User: How does this antibody Fv sit on its target, an aldolase from Alphaproteobacteria?

Target: MVIHKKSTAHETSHALKHESEFKVEARRNKLVGLWAAEKMNLTGDAAAVYAREVVSADMEEAGIDDVVRKVMADFAGKGVAITENQLRDKLNEQLPVARRQIIDESEKAS

Starting design: VH: QVQLVQSGAEVKKPGASVKVSCKASGYNFEFVLIHWVRQAPGQGLEWMGYINPLVGKAKYHQNFKDRVTMTRDTSISTAYMELSRLRSDDTAVYYCARRSVKNRSITAFAYWGQGTTVTVSS VL: DIVMSQSPSSLSASVGDRVTITCKSSQSLFRSSKNKNLLAWYQQKPGKSPKLLIYWASSRASGVPDRFSGSGSGTDFTLTISSLQPEDFATYYCQQYYSDRTFGQGTKLEIK

A model of the two together, with the target as the first chain:
């Protein structure tokens, strides 16, 4: 009885925590996607579509490697001179920005 | 609770098509890949591909790429696998599956649908 | 495709036995960015969906008894059941998830 209640509560808390971290990572990828779209001269709806594709890039394997591979390939196809290290720096810079946005949004929704 | 519920058994003739559904609940459907795996009678498990529900793009194993279409309807949290030009050796149980909720880096299949038996016979 | 070879194809054992099942991949499954081997083990009983036992080669999934353990790295992996119970008679599959997904052919564990 107690074990089942503890396990259920622990699994629910674990799931909520991971959903929050996923939202932060997805937001980071969206912000970087919009930045990359700007570097490729994509605007309006095209930029939004591109950002969504960047958000989807880490769904097969979490982490930034798939995002880096996708965006670097797209940059090469458009002749954008941003280096892999610059892109990785941008992803790292945007994580705390994304986290603040998610926190702010969750506080307003409550 | 994460749950994947599949459509019922199908009996088809060679040359026909079958479309199997997988209705997801208990999580944000758009942000988790849905994989499809099949198992012929007495045989092992064979990965067929996945659908990315966020963007609607699929990845197919090369053995199926010319006959399979994987789609989704986000409004009802449902993924679909359609296999065309069926042959008798397509007789199998078809499963949908997804990764663990515990950690996004754990991409082993922690959740499976109950399976859909598809029988292809003349 | 990364080829996964399981051994043995079947075995008979008694309740209480220690059993081992091996799995070999045609290439390394070590993902350096994760510092993990991307290898899973599943249990499947007749008429049922597979159940995840082990991920990352050696981590037990939620609710899996500690008599199940996984080991190995690179290309060579082992599933061990330390004291076989009646409910453990099933077919066991290894699976790589390093690049796409490939399953071993399965090992049927039967009661002696």
């Amino acid at each position: 009885m107690v074990i089942h209640k503890k396990s259920t509560a622990h699994e629910t808390s674990h799931a909520l925590k991971h959903e929050s971290e996923f939202k932060v990572e997805a937001r980071r990828n969206k912000l970087v996607g919009l930045w990359a779209a700007e570097k490729m001269n994509l605007t309006g709806d095209a930029a939004a579509v591109y950002a969504r594709e960047v958000v989807s890039a880490d769904m097969e394997e979490a982490g930034i490697d798939d995002v880096v591979r996708k965006v670097m390939a797209d940059f090469a196809g458009k002749g954008v001179a941003i280096t892999e290290n610059q892109l990785r720096d941008k992803l790292n810079e945007q994580l705390p920005v994304a986290r603040r946005q998610i926190i702010d949004e969750s506080e307003k929704a409550s | 609770q994460v749950q994947l519920v599949q459509s019922g058994a199908e009996v088809k003739k060679p040359g026909a098509s079958v479309k199997v559904s997988c209705k997801a609940s208990g999580y944000n459907f758009e942000f988790v890949l849905i994989h499809w795996v099949r198992q012929a009678p007495g045989q092992g498990l064979e990965w067929m591909g996945y659908i990315n529900p966020l963007v609607g793009k699929a990845k197919y194993h090369q053995n199926f790429k010319d006959r399979v279409t994987m789609t989704r309807d986000t409004s009802i949290s449902t993924a679909y696998m359609e296999l065309s030009r069926l042959r008798s050796d397509d007789t199998a149980v078809y499963y949908c599956a997804r990764r663990s909720v515990k950690n996004r880096s754990i991409t082993a299949f922690a959740y499976w649908g109950q399976g859909t038996t598809v029988t292809v016979s003349s | 495709d990364i080829v996964m070879s399981q051994s043995p194809s079947s075995l008979s054992a008694s309740v209480g036995d220690r059993v081992t099942i091996t799995c070999k991949s045609s290439q390394s499954l070590f993902r350096s960015s994760k510092n993990k081997n991307l290898l899973a083990w599943y249990q499947q009983k007749p008429g049922k969906s597979p159940k995840l036992l082990i991920y990352w080669a050696s981590s037990r999934a939620s609710g899996v008894p500690d008599r199940f353990s996984g080991s190995g790295s690179g290309t060579d992996f082992t599933l061990t059941i330390s004291s076989l119970q009646p409910e453990d008679f099933a077919t066991y599959y290894c699976q790589q998830y390093y690049s796409d997904r490939t399953f071993g052919q399965g090992t049927k564990l039967e009661i002696k």

Model: It covers a largely helical, acidic patch and an adjoining loop. Binder residues carry H: or L: for the heavy or light chain, target residues have no prefix, and each chain is numbered sequentially. H:Phe31 rests on Phe22, while H:Leu33, H:Asn52 and H:Leu54 surround Met59. Salt bridges join H:Lys57 to Glu53, H:Arg104 to Glu25 and Asp58, and L:Arg31 to Glu61. All structures and outcomes here are predictions, so real binding may differ.

User: Would changing H:leucine 33 to isoleucine and H:leucine 54 to glycine outcompete the start?

Model: No, it is predicted to lose badly. H:Leu33 contacts Met59 and Glu60, and H:Leu54 lies against Arg52, Val55, Ser56 and Met59. The variant has no reliable placement, perhaps because that packing is disrupted. The start remains the reference, our best design so far.

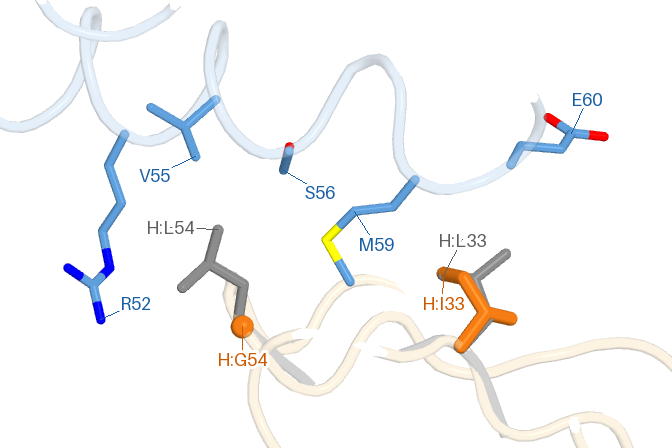
H:leucine 54 to glycine and H:leucine 33 to isoleucine are overlaid on the earlier pose, old side chains gray, new orange, and target Arg52, Val55, Ser56, Met59 and Glu60 blue. Each close-up shows one of several predicted models, with close polar atoms joined by dashes; the description keeps to bonds found in a majority of the models.

User: What is your verdict on H:phenylalanine 31 to tyrosine with L:arginine 31 to alanine?

Model: Unfavourable; predicted binding drops. Tyrosine keeps Phe22 and adds Ala26 and Val55, but alanine gives up the Glu61 salt bridge, which may outweigh the extra packing.

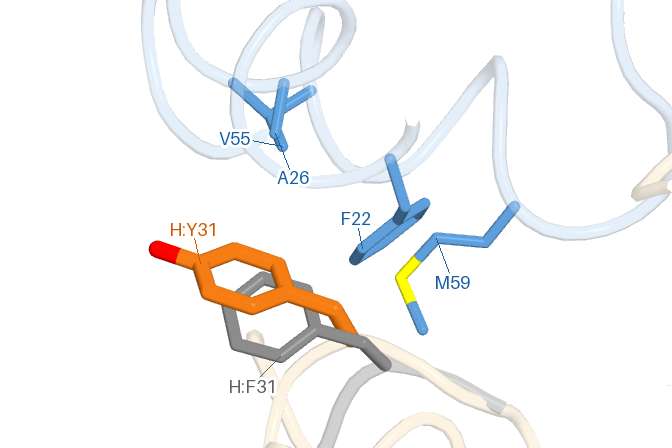
H:phenylalanine 31 to tyrosine appears with Phe22, Ala26 and Val55.

User: Report the expected outcome of H:phenylalanine 31 to serine, H:asparagine 52 to isoleucine and H:lysine 57 to alanine.

Model: Likely severely impaired. Serine still meets Phe22, but isoleucine trades Met59 for Ser56 and alanine loses the Glu53 bridge. The binder shifts, separating H:Tyr50 from Glu60.

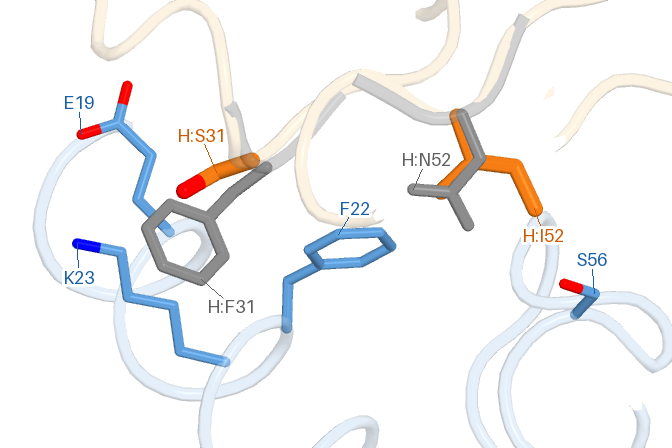
H:phenylalanine 31 to serine and H:asparagine 52 to isoleucine appear with Glu19, Phe22 and Ser56.

User: Would H:proline 53 to arginine with H:arginine 104 to tryptophan beat the reference?

Model: No, it is expected to fall far behind, with no dependable pose. H:Pro53 only grazes Met59 but may shape its loop, and tryptophan cannot reproduce the salt bridges to Glu25 and Asp58.

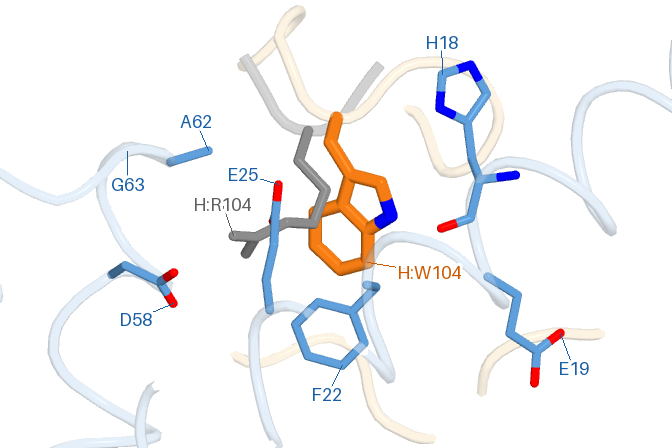
H:arginine 104 to tryptophan is overlaid near Phe22, Glu25 and Asp58.

User: How do you judge H:leucine 33 to methionine?

Model: Very unfavourable; computed binding falls sharply. This substitution alone leaves the pose uncertain, suggesting that leucine's branched shape suits Met59 and Glu60 better than a longer, flexible chain.

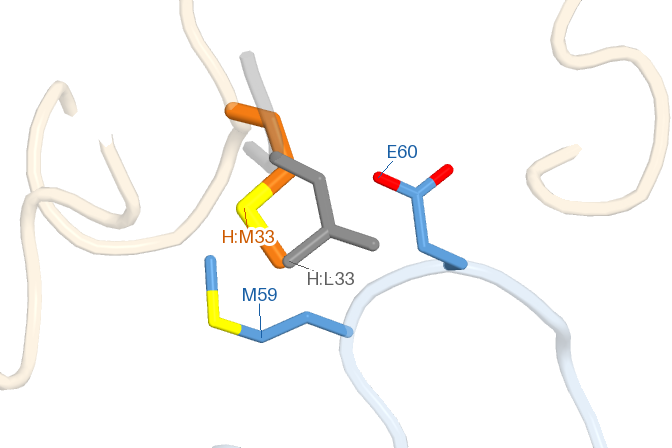
H:leucine 33 to methionine appears with Met59 and Glu60.

User: What do you expect from H:phenylalanine 31 to glutamate, H:lysine 59 to asparagine and H:lysine 102 to serine?

Model: Predicted binding is impaired. Glutamate still meets Phe22 and serine keeps the backbone hydrogen bond to His18, but contacts with His14 and, faintly, Glu60 disappear. A more negative binder may suit this acidic patch less well.

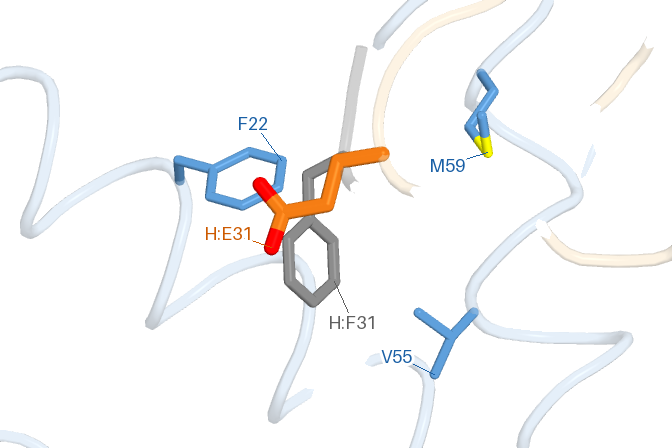
H:phenylalanine 31 to glutamate appears with Phe22, Val55 and Met59.

User: Would H:leucine 54 to glutamate with H:lysine 102 to arginine win its round?

Model: No, a heavy loss is predicted. The variant cannot be placed reliably, leaving the old contacts around Met59 and His18 in doubt. Burying a charge where leucine packs is one possible cause.

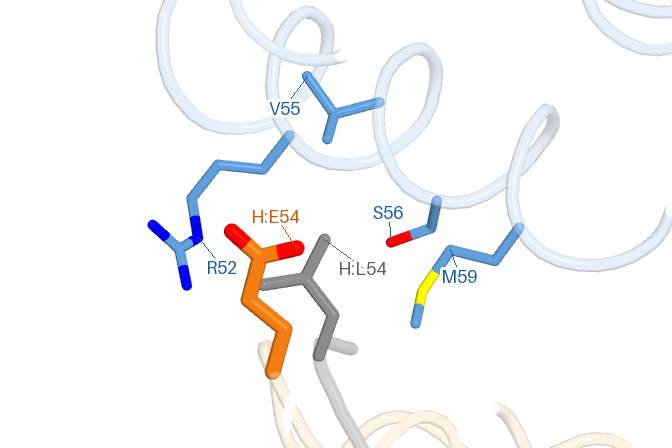
H:leucine 54 to glutamate appears with Arg52, Val55, Ser56 and Met59.

User: Your verdict on H:asparagine 52 to aspartate with H:serine 105 to glycine?

Model: Strongly unfavourable; modelled binding plunges and no clear pose emerges. Aspartate may put an unwelcome charge against Met59, while glycine could loosen the loop that brushes Ala62.

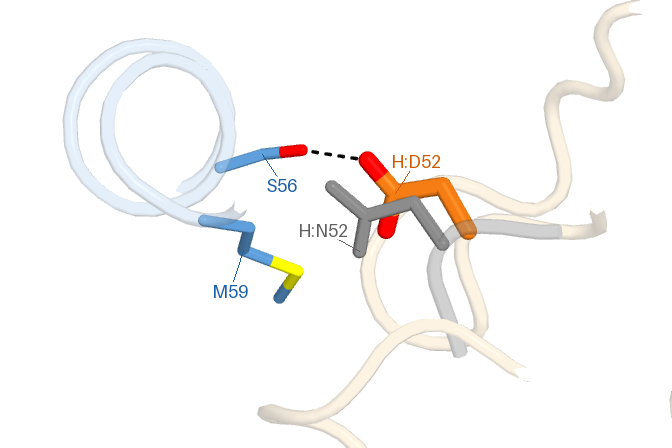
H:asparagine 52 to aspartate appears with Ser56 and Met59.

User: What is expected of H:lysine 57 to tyrosine?

Model: Likely improved, making it the new reference. The Glu53 salt bridge gives way to packing across Arg52, Glu53 and Ser56. The binder shifts, H:Leu54 loses some contacts, and H:Asn52 gains a hydrogen bond to Ser56. A broad ring apparently suits this helix face better than the charge pair.

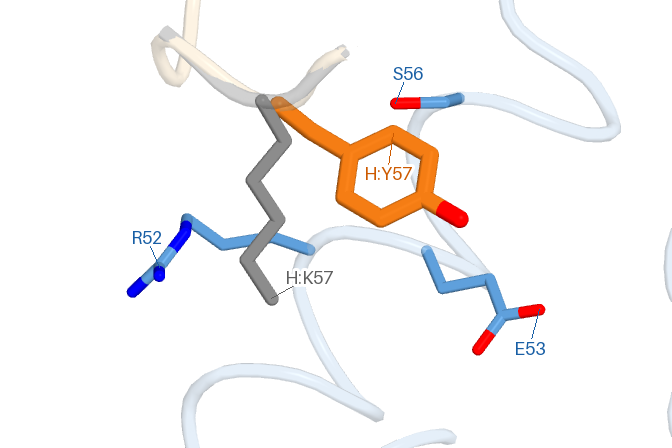
H:lysine 57 to tyrosine appears with Arg52, Glu53 and Ser56.

User: Would H:valine 55 to isoleucine with L:asparagine 35 to glycine outcompete that?

Model: No, it is predicted to trail by far. Isoleucine keeps Arg52 and adds target Val55, and neither residue at L:35 makes lasting contact. Elsewhere, H:Asn52 loses its Ser56 packing and L:Lys34 its Asp66 bridge, so the harm may be indirect.

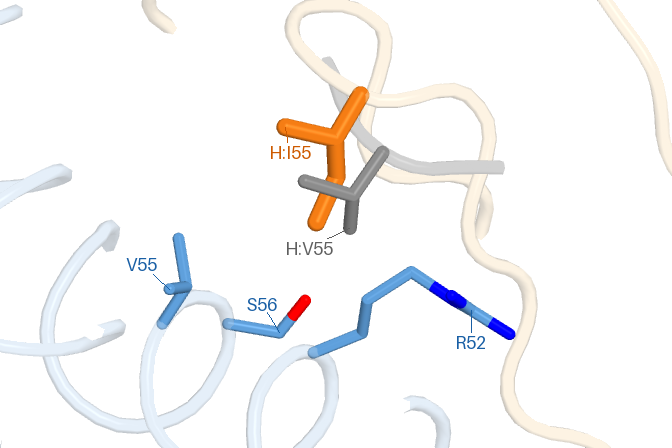
H:valine 55 to isoleucine appears with target Arg52, Val55 and Ser56.

User: How do you rate H:phenylalanine 31 to methionine, H:serine 105 to arginine and H:alanine 110 to aspartate?

Model: Favourable; predicted binding rises, and all three carry forward. Methionine keeps Glu19 and Phe22 but releases His18, while the other two make no stable contact. H:His35 gains a hydrogen bond to Glu60, though no single substitution can be credited.

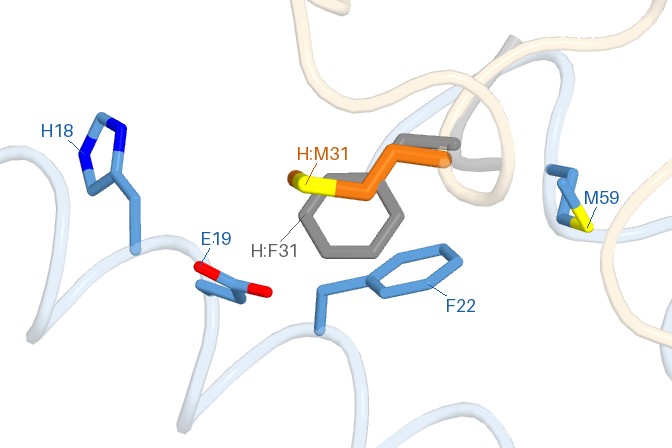
H:phenylalanine 31 to methionine appears with His18, Glu19 and Phe22.

User: Give the expected result for H:methionine 31 to arginine, H:histidine 35 to asparagine and H:asparagine 52 to leucine.

Model: Likely much worse than the reference. Arginine pairs with Glu19, but the hydrogen bonds from H:His35 to Glu60 and H:Asn52 to Ser56 vanish, and may matter more.

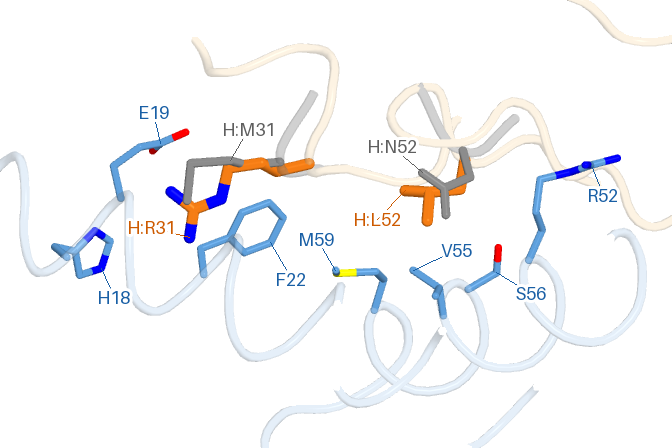
H:asparagine 52 to leucine and H:methionine 31 to arginine appear with Glu19, Phe22, Ser56 and Met59.

User: Would H:glycine 56 to aspartate with H:threonine 107 to proline come out ahead?

Model: Yes, plausibly, and both join the reference. Aspartate newly skims Arg52, and proline touches Glu60 and Glu61 more lightly than threonine. H:Arg105 takes over Ala62 from H:Arg104, which also loses Glu25. These contacts do not readily explain the predicted gain.

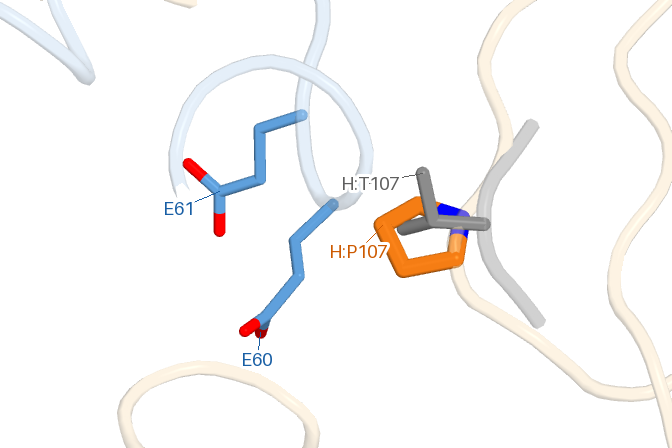
H:threonine 107 to proline appears with Glu60 and Glu61.

User: What verdict for H:valine 101 to glycine with H:alanine 108 to proline?

Model: Favourable; computed binding goes up, and both are kept. Neither position holds the target before or after. H:Pro107 now settles against Glu60 and Glu61, suggesting a reshaped loop, although L:Lys34 loses its hydrogen bond to Ala62.

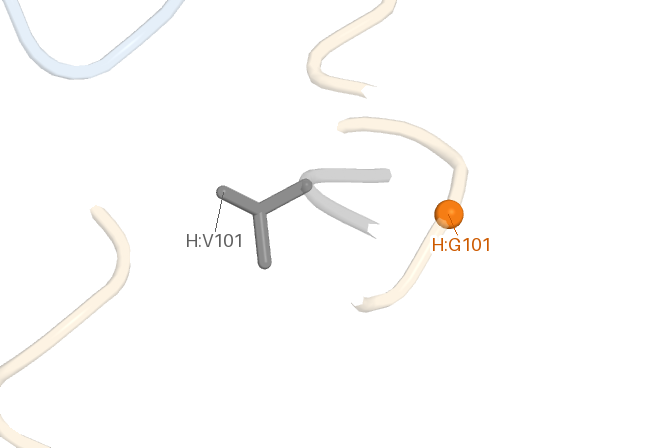
H:valine 101 to glycine appears with no target residue close enough to draw.

User: What should I expect from H:tyrosine 57 to threonine with H:arginine 105 to histidine?

Model: Predicted binding is greatly impaired. Threonine holds Arg52 but loses Glu53 and Ser56. In the reference, H:Arg105 now forms a salt bridge with Glu25, hydrogen-bonds to the Asp58 backbone and lies against Glu61 and Ala62. Histidine retains only Ala62, so both replacements may lack reach.

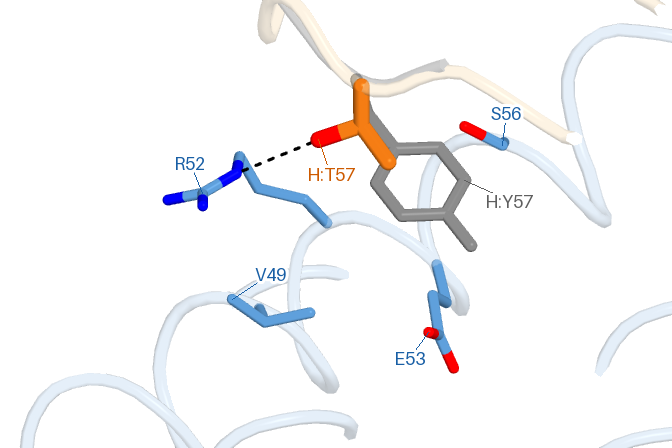
H:tyrosine 57 to threonine appears with Arg52, Glu53 and Ser56.

User: Would H:tyrosine 57 to lysine with H:arginine 105 to serine outcompete the reference?

Model: No, it is expected to lose by a wide margin. Lysine restores the Glu53 bridge without the ring's packing, and serine keeps none of arginine's contacts. The binder shifts and H:His35 loses its bond to Glu60.

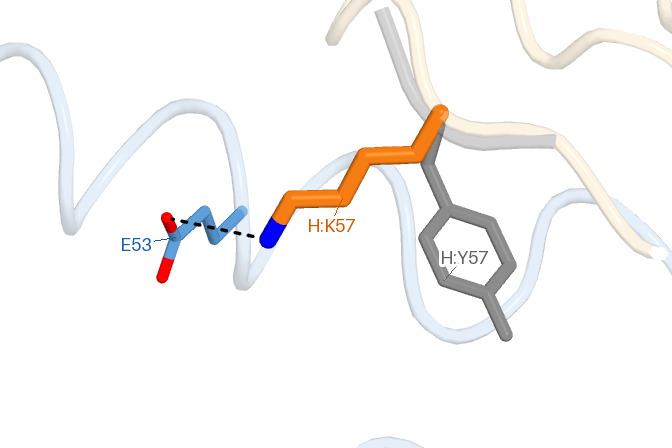
H:tyrosine 57 to lysine appears with Glu53.

User: How would you judge H:asparagine 52 to alanine?

Model: Very unfavourable; predicted binding drops steeply. Alanine loses the Ser56 hydrogen bond and scarcely reaches Ser56 or Met59. Neighbours close in on Met59 but seemingly cannot replace asparagine's fit.

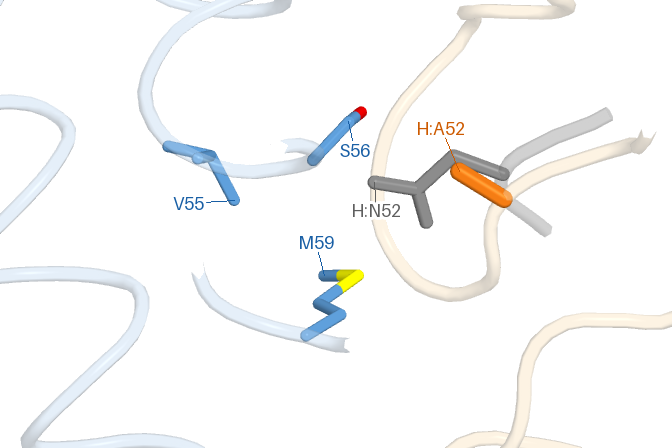
H:asparagine 52 to alanine appears with Val55, Ser56 and Met59.

User: Which design is best overall?

Model: The reference from the round introducing H:Gly101 and H:Pro108, which also carries H:Met31, H:Asp56, H:Tyr57, H:Arg105, H:Pro107 and H:Asp110. Its interface is confidently modelled, and its predicted binding far exceeds the start's.

Final design: VH: QVQLVQSGAEVKKPGASVKVSCKASGYNFEMVLIHWVRQAPGQGLEWMGYINPLVDYAKYHQNFKDRVTMTRDTSISTAYMELSRLRSDDTAVYYCARRSGKNRRIPPFDYWGQGTTVTVSS VL: DIVMSQSPSSLSASVGDRVTITCKSSQSLFRSSKNKNLLAWYQQKPGKSPKLLIYWASSRASGVPDRFSGSGSGTDFTLTISSLQPEDFATYYCQQYYSDRTFGQGTKLEIK

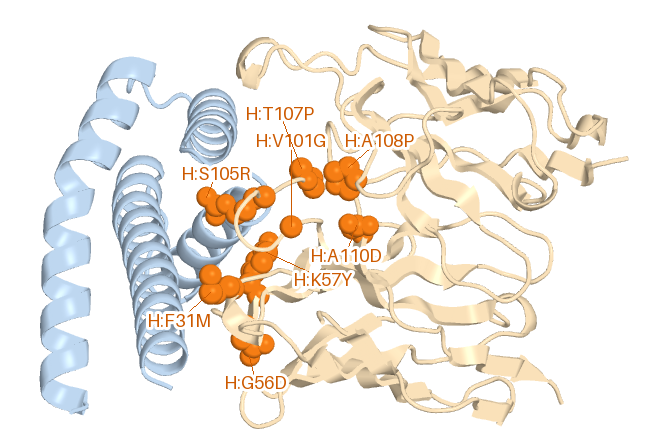
The final complex shows the target pale blue, the binder pale orange and substituted side chains as orange spheres.

User: What does this target want from a binder?

Model: The predictions favour tyrosine at H:57 across Arg52, Glu53 and Ser56, a neutral amide at H:52 bonding to Ser56, and leucine at H:33 against Met59 and Glu60. Single substitutions support each.

With less certainty, since the evidence comes from grouped changes and contacts, they favour methionine at H:31 on Phe22, a heavy-chain loop containing H:Pro107 and H:Pro108, and hydrogen-bond donors or positive charges facing the acids: H:His35 and L:Arg101 at Glu60, L:Lys34 at Glu61, and H:Arg105 at Glu25.

They argue against replacing H:Leu33 or H:Asn52, even conservatively, and more tentatively against glycine or glutamate at H:54 and shorter side chains in place of H:Tyr57 and H:Arg105.